Researcher: The target is a DinB-like domain-containing protein from Bacillaceae.

Target sequence: MNEEMLFKQMKFIRYRTIAQLDATTEEIADEIPTGFNNNLRWNFGHVIISQENIITYFLGEKGILPDSYTTLFNRGTTPRDWNQEVPTLTALRKALEEQYDRMVALCSGKVSELGANPLIFGPEYQFKTLGEAIGFTNFHESVHQGNINSLKLALGVKDLWAVEK

Starting minibinder: MLTQENYEELREFFMSKYAEYAPNGGMSEEDMEEFAEEFVPFYKRILEKNGLGDEFSEEEIEKMALHVFTSYMFLLN

Co-folded model of the target and the binder:
């Protein structure tokens, strides 16, 4: 197992997130449908800041994303509170594409290493190695892919994967 | 070490406070810092209940509490 499989999975998951973004228009990206606390743009930005923060948290290193990503997209935020300019979908697409190579550069050769900062949910639910943290980020991004599809359905999107040119 | 029941108490406290801090689905960075500061003494009380209050320095307790707090924030968001 393990490093090769984790990066193969990460690559496919990110490809799928980008496909979801490519099927998203600027016109619907900021809408918050009834029953939701966020929107499509937030979910794309949240995937970016969360992977950065989870991995750099594990490594005990500083993140490289602009401070605006923390204010706009980090855990515990909502687009209901946005009071500054937000990245375009084009900018988010570029960041999503570039982040895969960054994660390989940070993590390759190190997946068995213990992190500086583990994830601890309970006595049987602890993630302590970098490879386990990568696996958690793969899980977390996939959960947000589900959120993105649910948001699109609530907004009346009929073909979730259609790209308009 | 803390038991499954202890972690259930920690999660219940976290979820209750999260609802207070984020009634509209989000909280400011300042509110998140305040929430974390409330979580630390609660975590310390759980350690004390389990006879572990003297096992760790104040700095170690804060770090341990913040690991759990940060983990719950990553899981729920």
């Amino acid at each position: 197992m393990n490093e090769e499989m984790l990066f193969k999975q990460m690559k496919f998951i990110r490809y799928r997130t980008i496909a979801q973004l490519d099927a998203t228009t600027e016109e619907i990206a900021d809408e918050i449908p009834t029953g939701f606390n966020n929107n499509l743009r937030w979910n794309f930005g949240h995937v970016i800041i969360s992977q950065e923060n989870i991995i750099t948290y594990f490594l005990g290193e500083k993140g490289i994303l602009p401070d605006s990503y923390t204010t706009l997209f980090n855990r515990g935020t909502t687009p209901r509170d946005w009071n500054q300019e937000v990245p375009t979908l084009t900018a988010l697409r570029k960041a999503l594409e570039e982040q895969y190579d960054r994660m390989v550069a940070l993590c390759s050769g190190k997946v068995s290493e213990l992190g500086a900062n583990p994830l601890i949910f309970g006595p049987e639910y602890q993630f302590k190695t970098l490879g386990e943290a990568i696996g958690f980020t793969n899980f977390h991004e996939s959960v947000h892919q589900g959120n993105i599809n649910s948001l699109k359905l609530a907004l009346g999107v009929k073909d979730l994967w259609a790209v308009e040119k | 070490m803390l038991t499954q029941e202890n972690y259930e108490e920690l999660r219940e406290f976290f979820m209750s406070k999260y609802a207070e801090y984020a009634p509209n689905g989000g909280m400011s960075e300042e509110d998140m810092e305040e929430f974390a500061e409330e979580f630390v003494p609660f975590y310390k009380r759980i350690l004390e209940k389990n006879g572990l209050g003297d096992e760790f320095s104040e700095e170690e307790i804060e770090k341990m509490a913040l690991h759990v707090f940060t983990s719950y924030m990553f899981l729920l968001n």

Modeller: Every structure and effect described here comes from computational prediction, not measurement.

Researcher: What does N24->S + M73->Y + F74->W do to the binder? N24 grazes target N37, T78 and R80, M73 rests against target R75, and F74 nestles among target N53, I54, Y57, R75, L119 and F136.

Modeller: It is predicted to bind much more weakly, so the starting design remains our template. S24 makes no stable contact. Y73 and W74 both hydrogen-bond to target R75, but W74 loses target Y57 and F136, suggesting that the larger ring fits poorly.

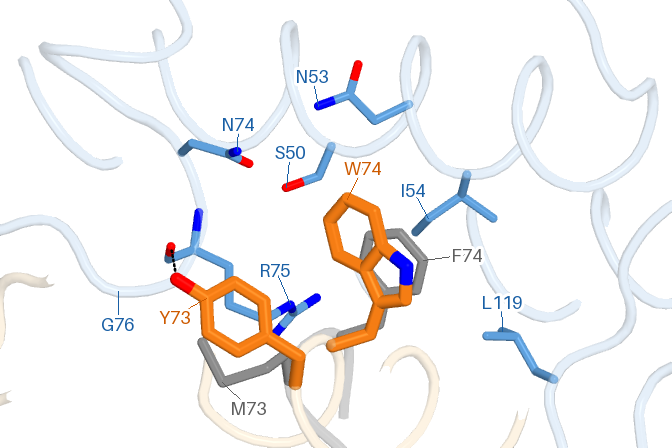
Binder F74->W + M73->Y near target N53, I54, R75 and L119, with old side chains gray, new ones orange and target residues blue. Throughout, dashed lines are the polar contacts of just the one model drawn; the text counts only contacts that most of the models share.

Researcher: And L2->P + E29->D? L2 brushes target P123, while E29, in helix 2, has no consistent partner.

Modeller: The pair is expected to hurt badly. The contacts are essentially unchanged and offer no explanation.

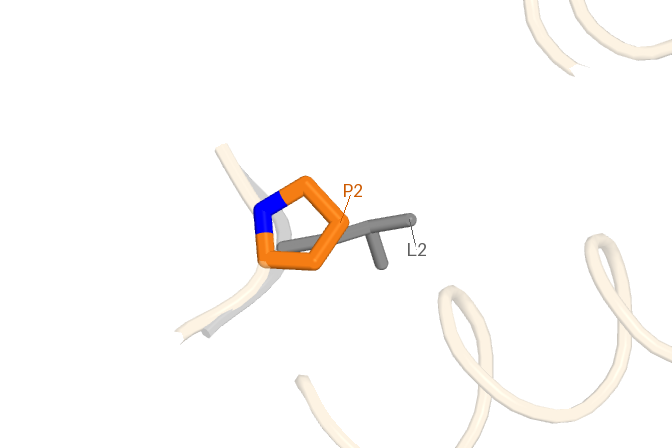
Binder L2->P, with no target residue near enough to show.

Researcher: What about Y18->L + E29->L? Y18, in helix 1, lightly touches target G76.

Modeller: Predicted binding is far weaker, and no reliable bound arrangement emerges. Neither original residue contributes much contact, so the cause may lie in the binder's own fold.

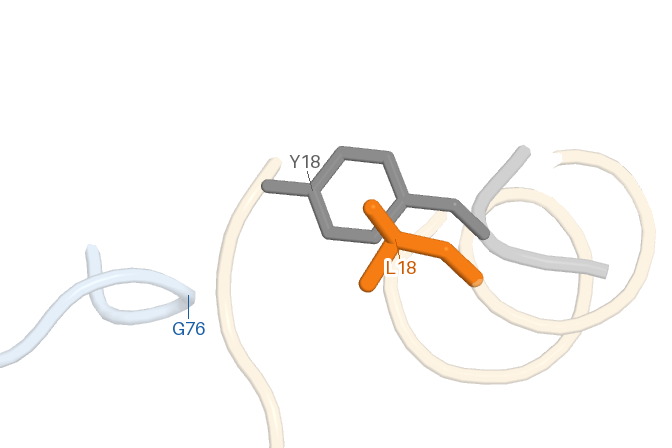
Binder Y18->L beside target G76.

Researcher: How does F74->Y + L75->K fare? F74 occupies that largely hydrophobic pocket, and L75 lies against target F121 and F139.

Modeller: This should be a much weaker binder, with no trustworthy placement predicted. Putting a hydroxyl and a charge among nonpolar side chains is plausibly costly, though their effects can't be separated.

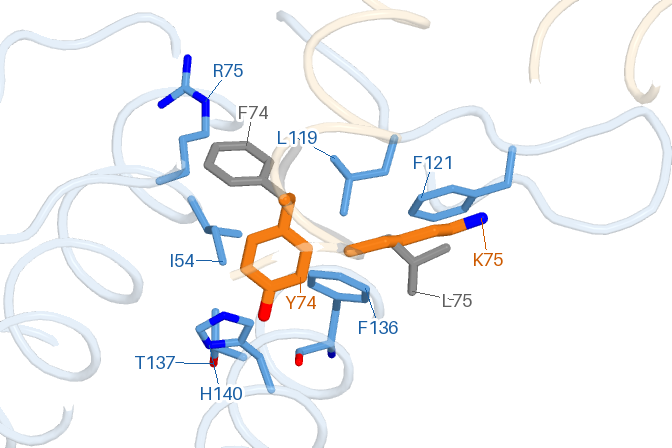
Binder F74->Y + L75->K on the template's pose, near target I54, L119, F121 and F136.

Researcher: Take V68->W + M73->Y. In helix 3, V68 meets target I120 and M73 meets target R75.

Modeller: A large loss of affinity is predicted, and the binder's position becomes uncertain. The bulky rings may crowd the face that helix 3 presents to the target.

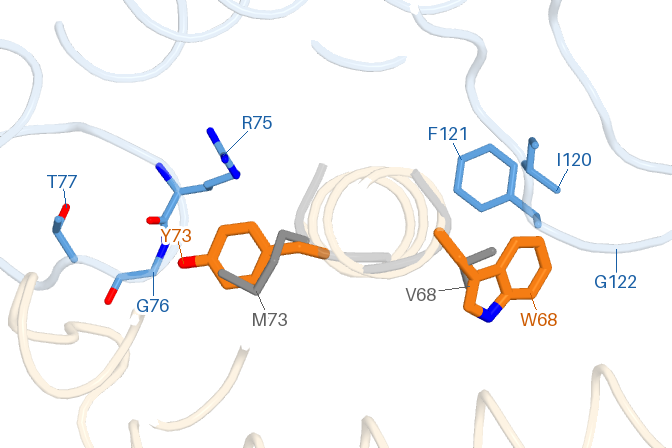
Binder M73->Y + V68->W on the template's pose, near target R75 and I120.

Researcher: What happens with L2->F + M27->G + L75->Q? L2 skims target P123, M27 forms a backbone-to-backbone hydrogen bond with target G76, and L75 touches target F121 and F139.

Modeller: The design is expected to bind far more weakly and has no convincing docked structure. Glycine could loosen the loop, while glutamine, like lysine earlier, puts a polar group against aromatic rings.

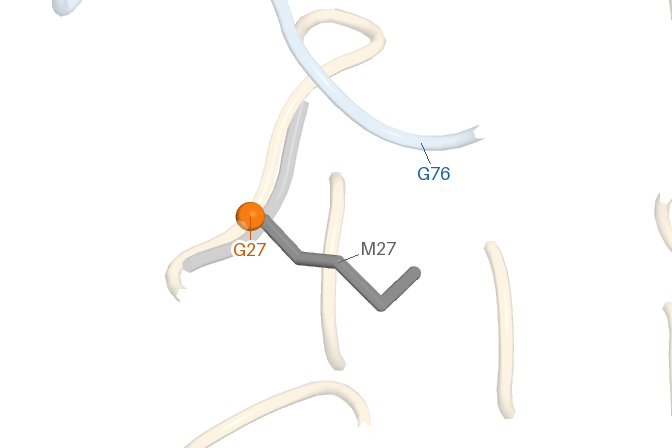
Binder M27->G on the template's pose, beside target G76.

Researcher: And Y7->W + F74->L? Y7 covers target I120, F121, G122 and P123, and F74 fills its pocket.

Modeller: These are expected to hurt considerably. W7 keeps the same partners, and binder H67 gains a hydrogen bond to target Y57, but L74 reaches only target I54 and R75. An underfilled pocket is the likelier cause.

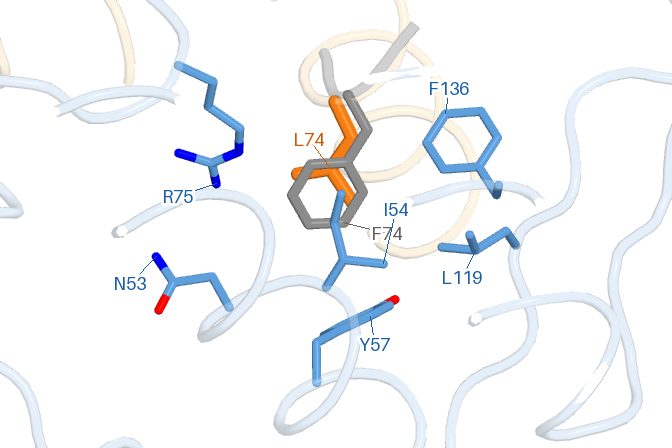
Binder F74->L among target N53, I54, Y57, R75, L119 and F136.

Researcher: What of R11->I + D31->S, in helices 1 and 2? Neither residue has a lasting contact with the target.

Modeller: This design is predicted to bind more tightly and becomes the template. The new residues also stay off the target, so direct contacts don't explain the gain. An effect on the binder's own helices is possible.

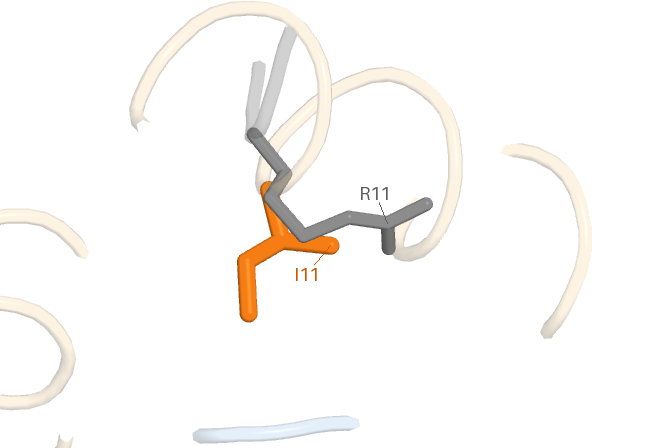
Binder R11->I, with no target residue close enough to draw.

Researcher: From that template, how about N24->M + H67->S + S71->I? N24's backbone now hydrogen-bonds to target R80. H67 hydrogen-bonds to target N117 and touches P118. S71 sits against target L119, I120 and F121, hydrogen-bonding to the I120 backbone.

Modeller: A much weaker binder is expected, with no dependable picture of the complex. Serine may be too short to replace H67, and isoleucine adds bulk while removing the hydroxyl suited to that target backbone.

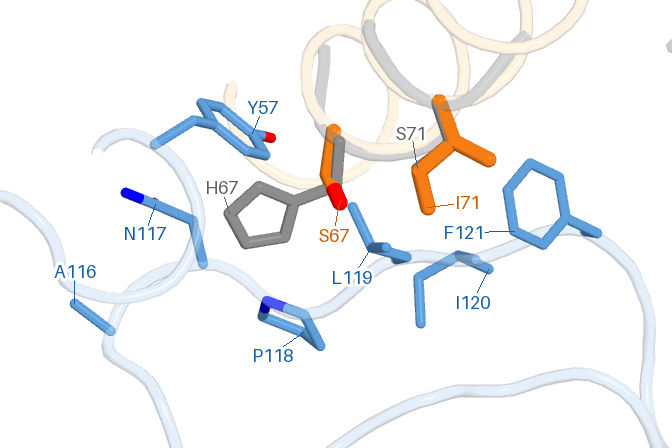
Binder S71->I + H67->S on the template's pose, near target N117, P118, L119, I120 and F121.

Researcher: Consider Y7->R + M32->E + F74->H. Y7 lies along target I120 to P123, M32 grazes target R75 and G76, and F74 contacts target I54, Y57, R75, L119 and F136.

Modeller: Predicted binding weakens sharply, and the binder finds no clear placement. All three mutations make side chains more polar, probably undermining the hydrophobic packing at positions 7 and 74.

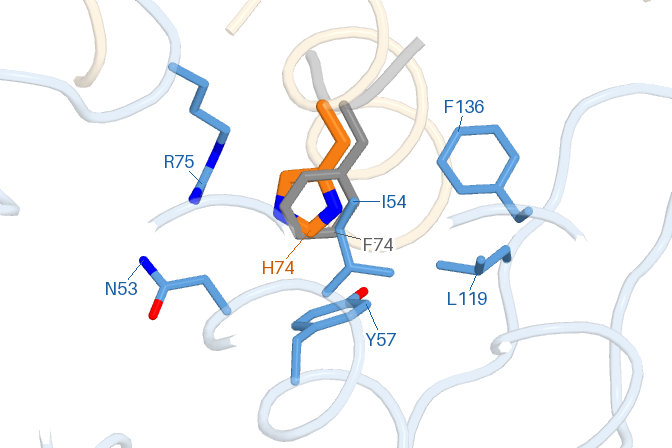
Binder F74->H on the template's pose, among target I54, Y57, R75, L119 and F136.

Researcher: What comes of S57->T + T70->V + Y72->W? Binder S57 is a loop residue with no regular target contact, T70 leans on target Y57, and Y72 on target F121.

Modeller: Together they are expected to help, and they pass into the template. Binder T57 stays off the target, and V70 keeps target Y57. W72 still meets target F121 and adds a hydrogen bond to its backbone. That bond and valine's more nonpolar surface may both contribute, but neither is isolated.

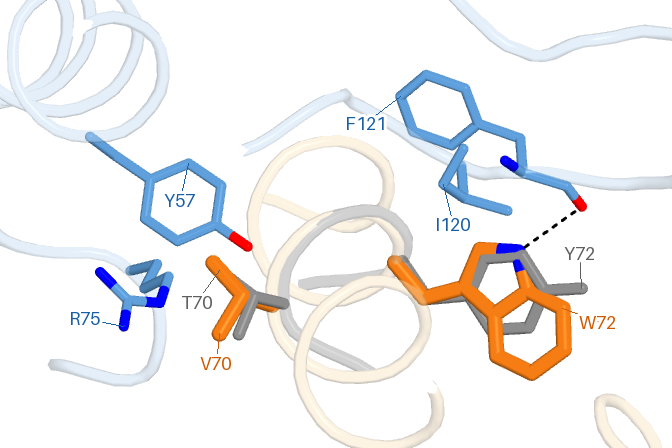
Binder Y72->W + T70->V near target Y57 and F121.

Researcher: And M73->Q + L76->P on the updated template? M73 lies against target R75, while L76 has no stable partner.

Modeller: Much weaker binding is predicted. P76 reaches target F139, H140 and V143, and binder L75's backbone hydrogen-bonds to target R75, but Q73 hardly meets R75. W72 loses its hydrogen bond, F74 loses target R75, and L75 loses target F136. Proline may distort the end of helix 3.

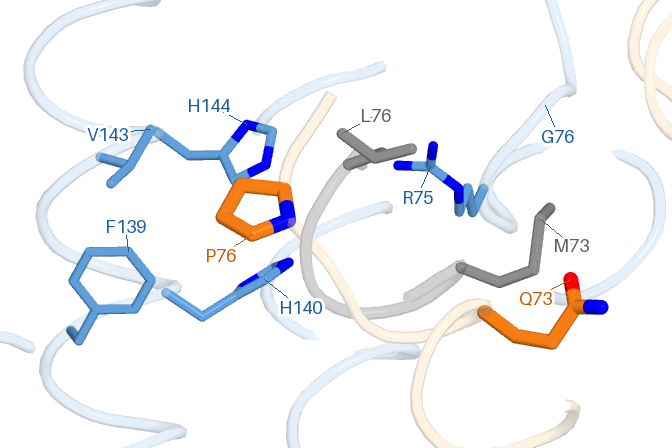
Binder L76->P + M73->Q near target R75, F139, H140 and V143.

Researcher: How does V68->I + F69->E + M73->Q compare? V68 touches target I120, M73 touches target R75, and F69 makes no sustained target contact.

Modeller: It is expected to be a far weaker binder. I68 retains target I120 and E69 finds no partner, while Q73 only brushes target R75. F74 loses R75 too, and binder M27 and N77 lose their hydrogen bonds to target G76. Methionine may help seat this target loop, although replacing F69 could also disturb the fold.

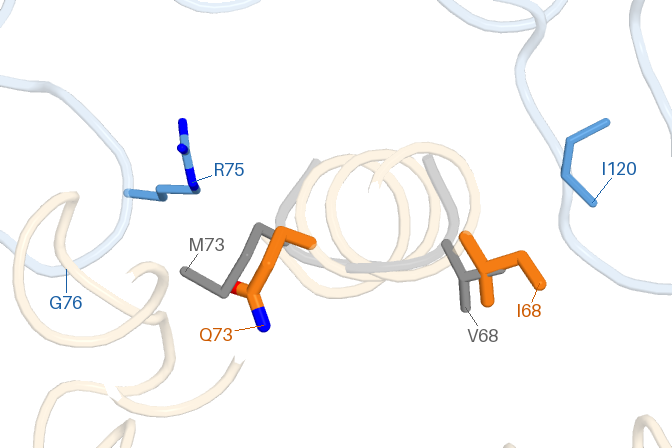
Binder V68->I + M73->Q near target R75, G76 and I120.

Researcher: What about F39->Y + M73->Q + L76->P? Of these residues, only M73 reliably touches the target, at R75.

Modeller: The combination is expected to hurt greatly. Y39 stays off the target, Q73 skims target R75, and P76 meets target F139, H140 and V143. Binder Q4 gains target Y125 and a hydrogen bond to the F121 backbone, and Y18 bonds to target R75's backbone. However, M27, H67 and V68 lose their respective bond to target G76 and packing against target N117 and I120. The binder seems to shift, trading established contacts for less useful ones.

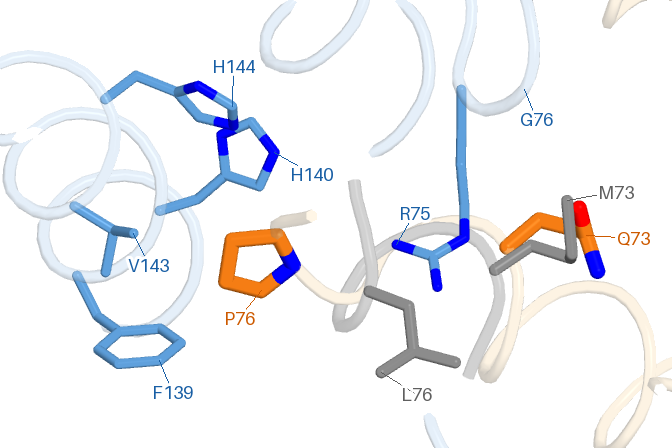
Binder L76->P + M73->Q beside target R75, F139, H140 and V143.

Researcher: And M27->L + S71->L + N77->Y? M27 bonds to target G76, and S71 to the target I120 backbone. Terminal N77 touches target R75, hydrogen-bonds to the G76 backbone, and uses its own backbone to bond with target H46, H140 and H144.

Modeller: This is predicted to bind much more weakly, with no credible bound structure. Leucine, like isoleucine, may be too large and nonpolar for position 71, and tyrosine may crowd the histidine site.

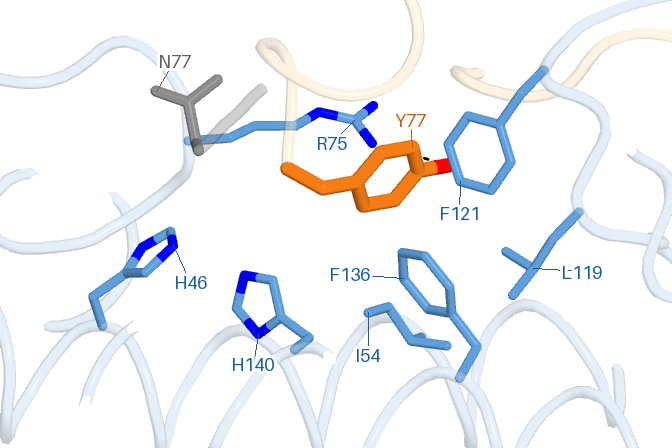
Binder N77->Y near target H46, R75 and H140.

Researcher: Which design is best overall?

Modeller: The one carrying R11->I + D31->S + S57->T + T70->V + Y72->W. It is predicted to bind much more tightly than the starting design, with a confidently modelled interface.

Its sequence is: MLTQENYEELIEFFMSKYAEYAPNGGMSEESMEEFAEEFVPFYKRILEKNGLGDEFTEEEIEKMALHVFVSWMFLLN

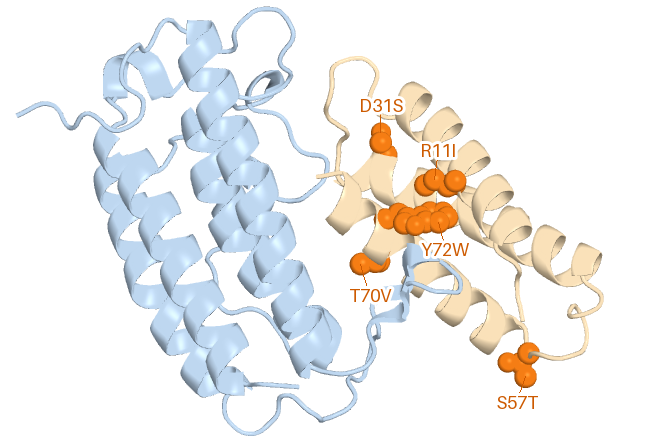
The final complex, with the target pale blue, the binder pale orange and the changed side chains as orange spheres.

Researcher: What does this target want from a binder?

Modeller: The predictions favor an interface carried by helix 3, though grouped mutations leave each preference an inference. Binder F74 fills the pocket around target I54, Y57, L119 and F136, with nonpolar L75 beside it and flexible M73 against target R75.

Along target N117 to P123, they favor hydrogen-bonding H67, compact V68, small polar S71, and aromatic Y7 and W72. Nonpolar V70 suits target Y57. Binder M27 and N77 hold target G76, and N77's backbone engages the histidines.

Designs fare poorly in the predictions when they replace F74 or M73, enlarge position 71, make position 75 polar, or put proline at 76. Extra contacts are no assurance of tighter predicted binding when existing ones are lost.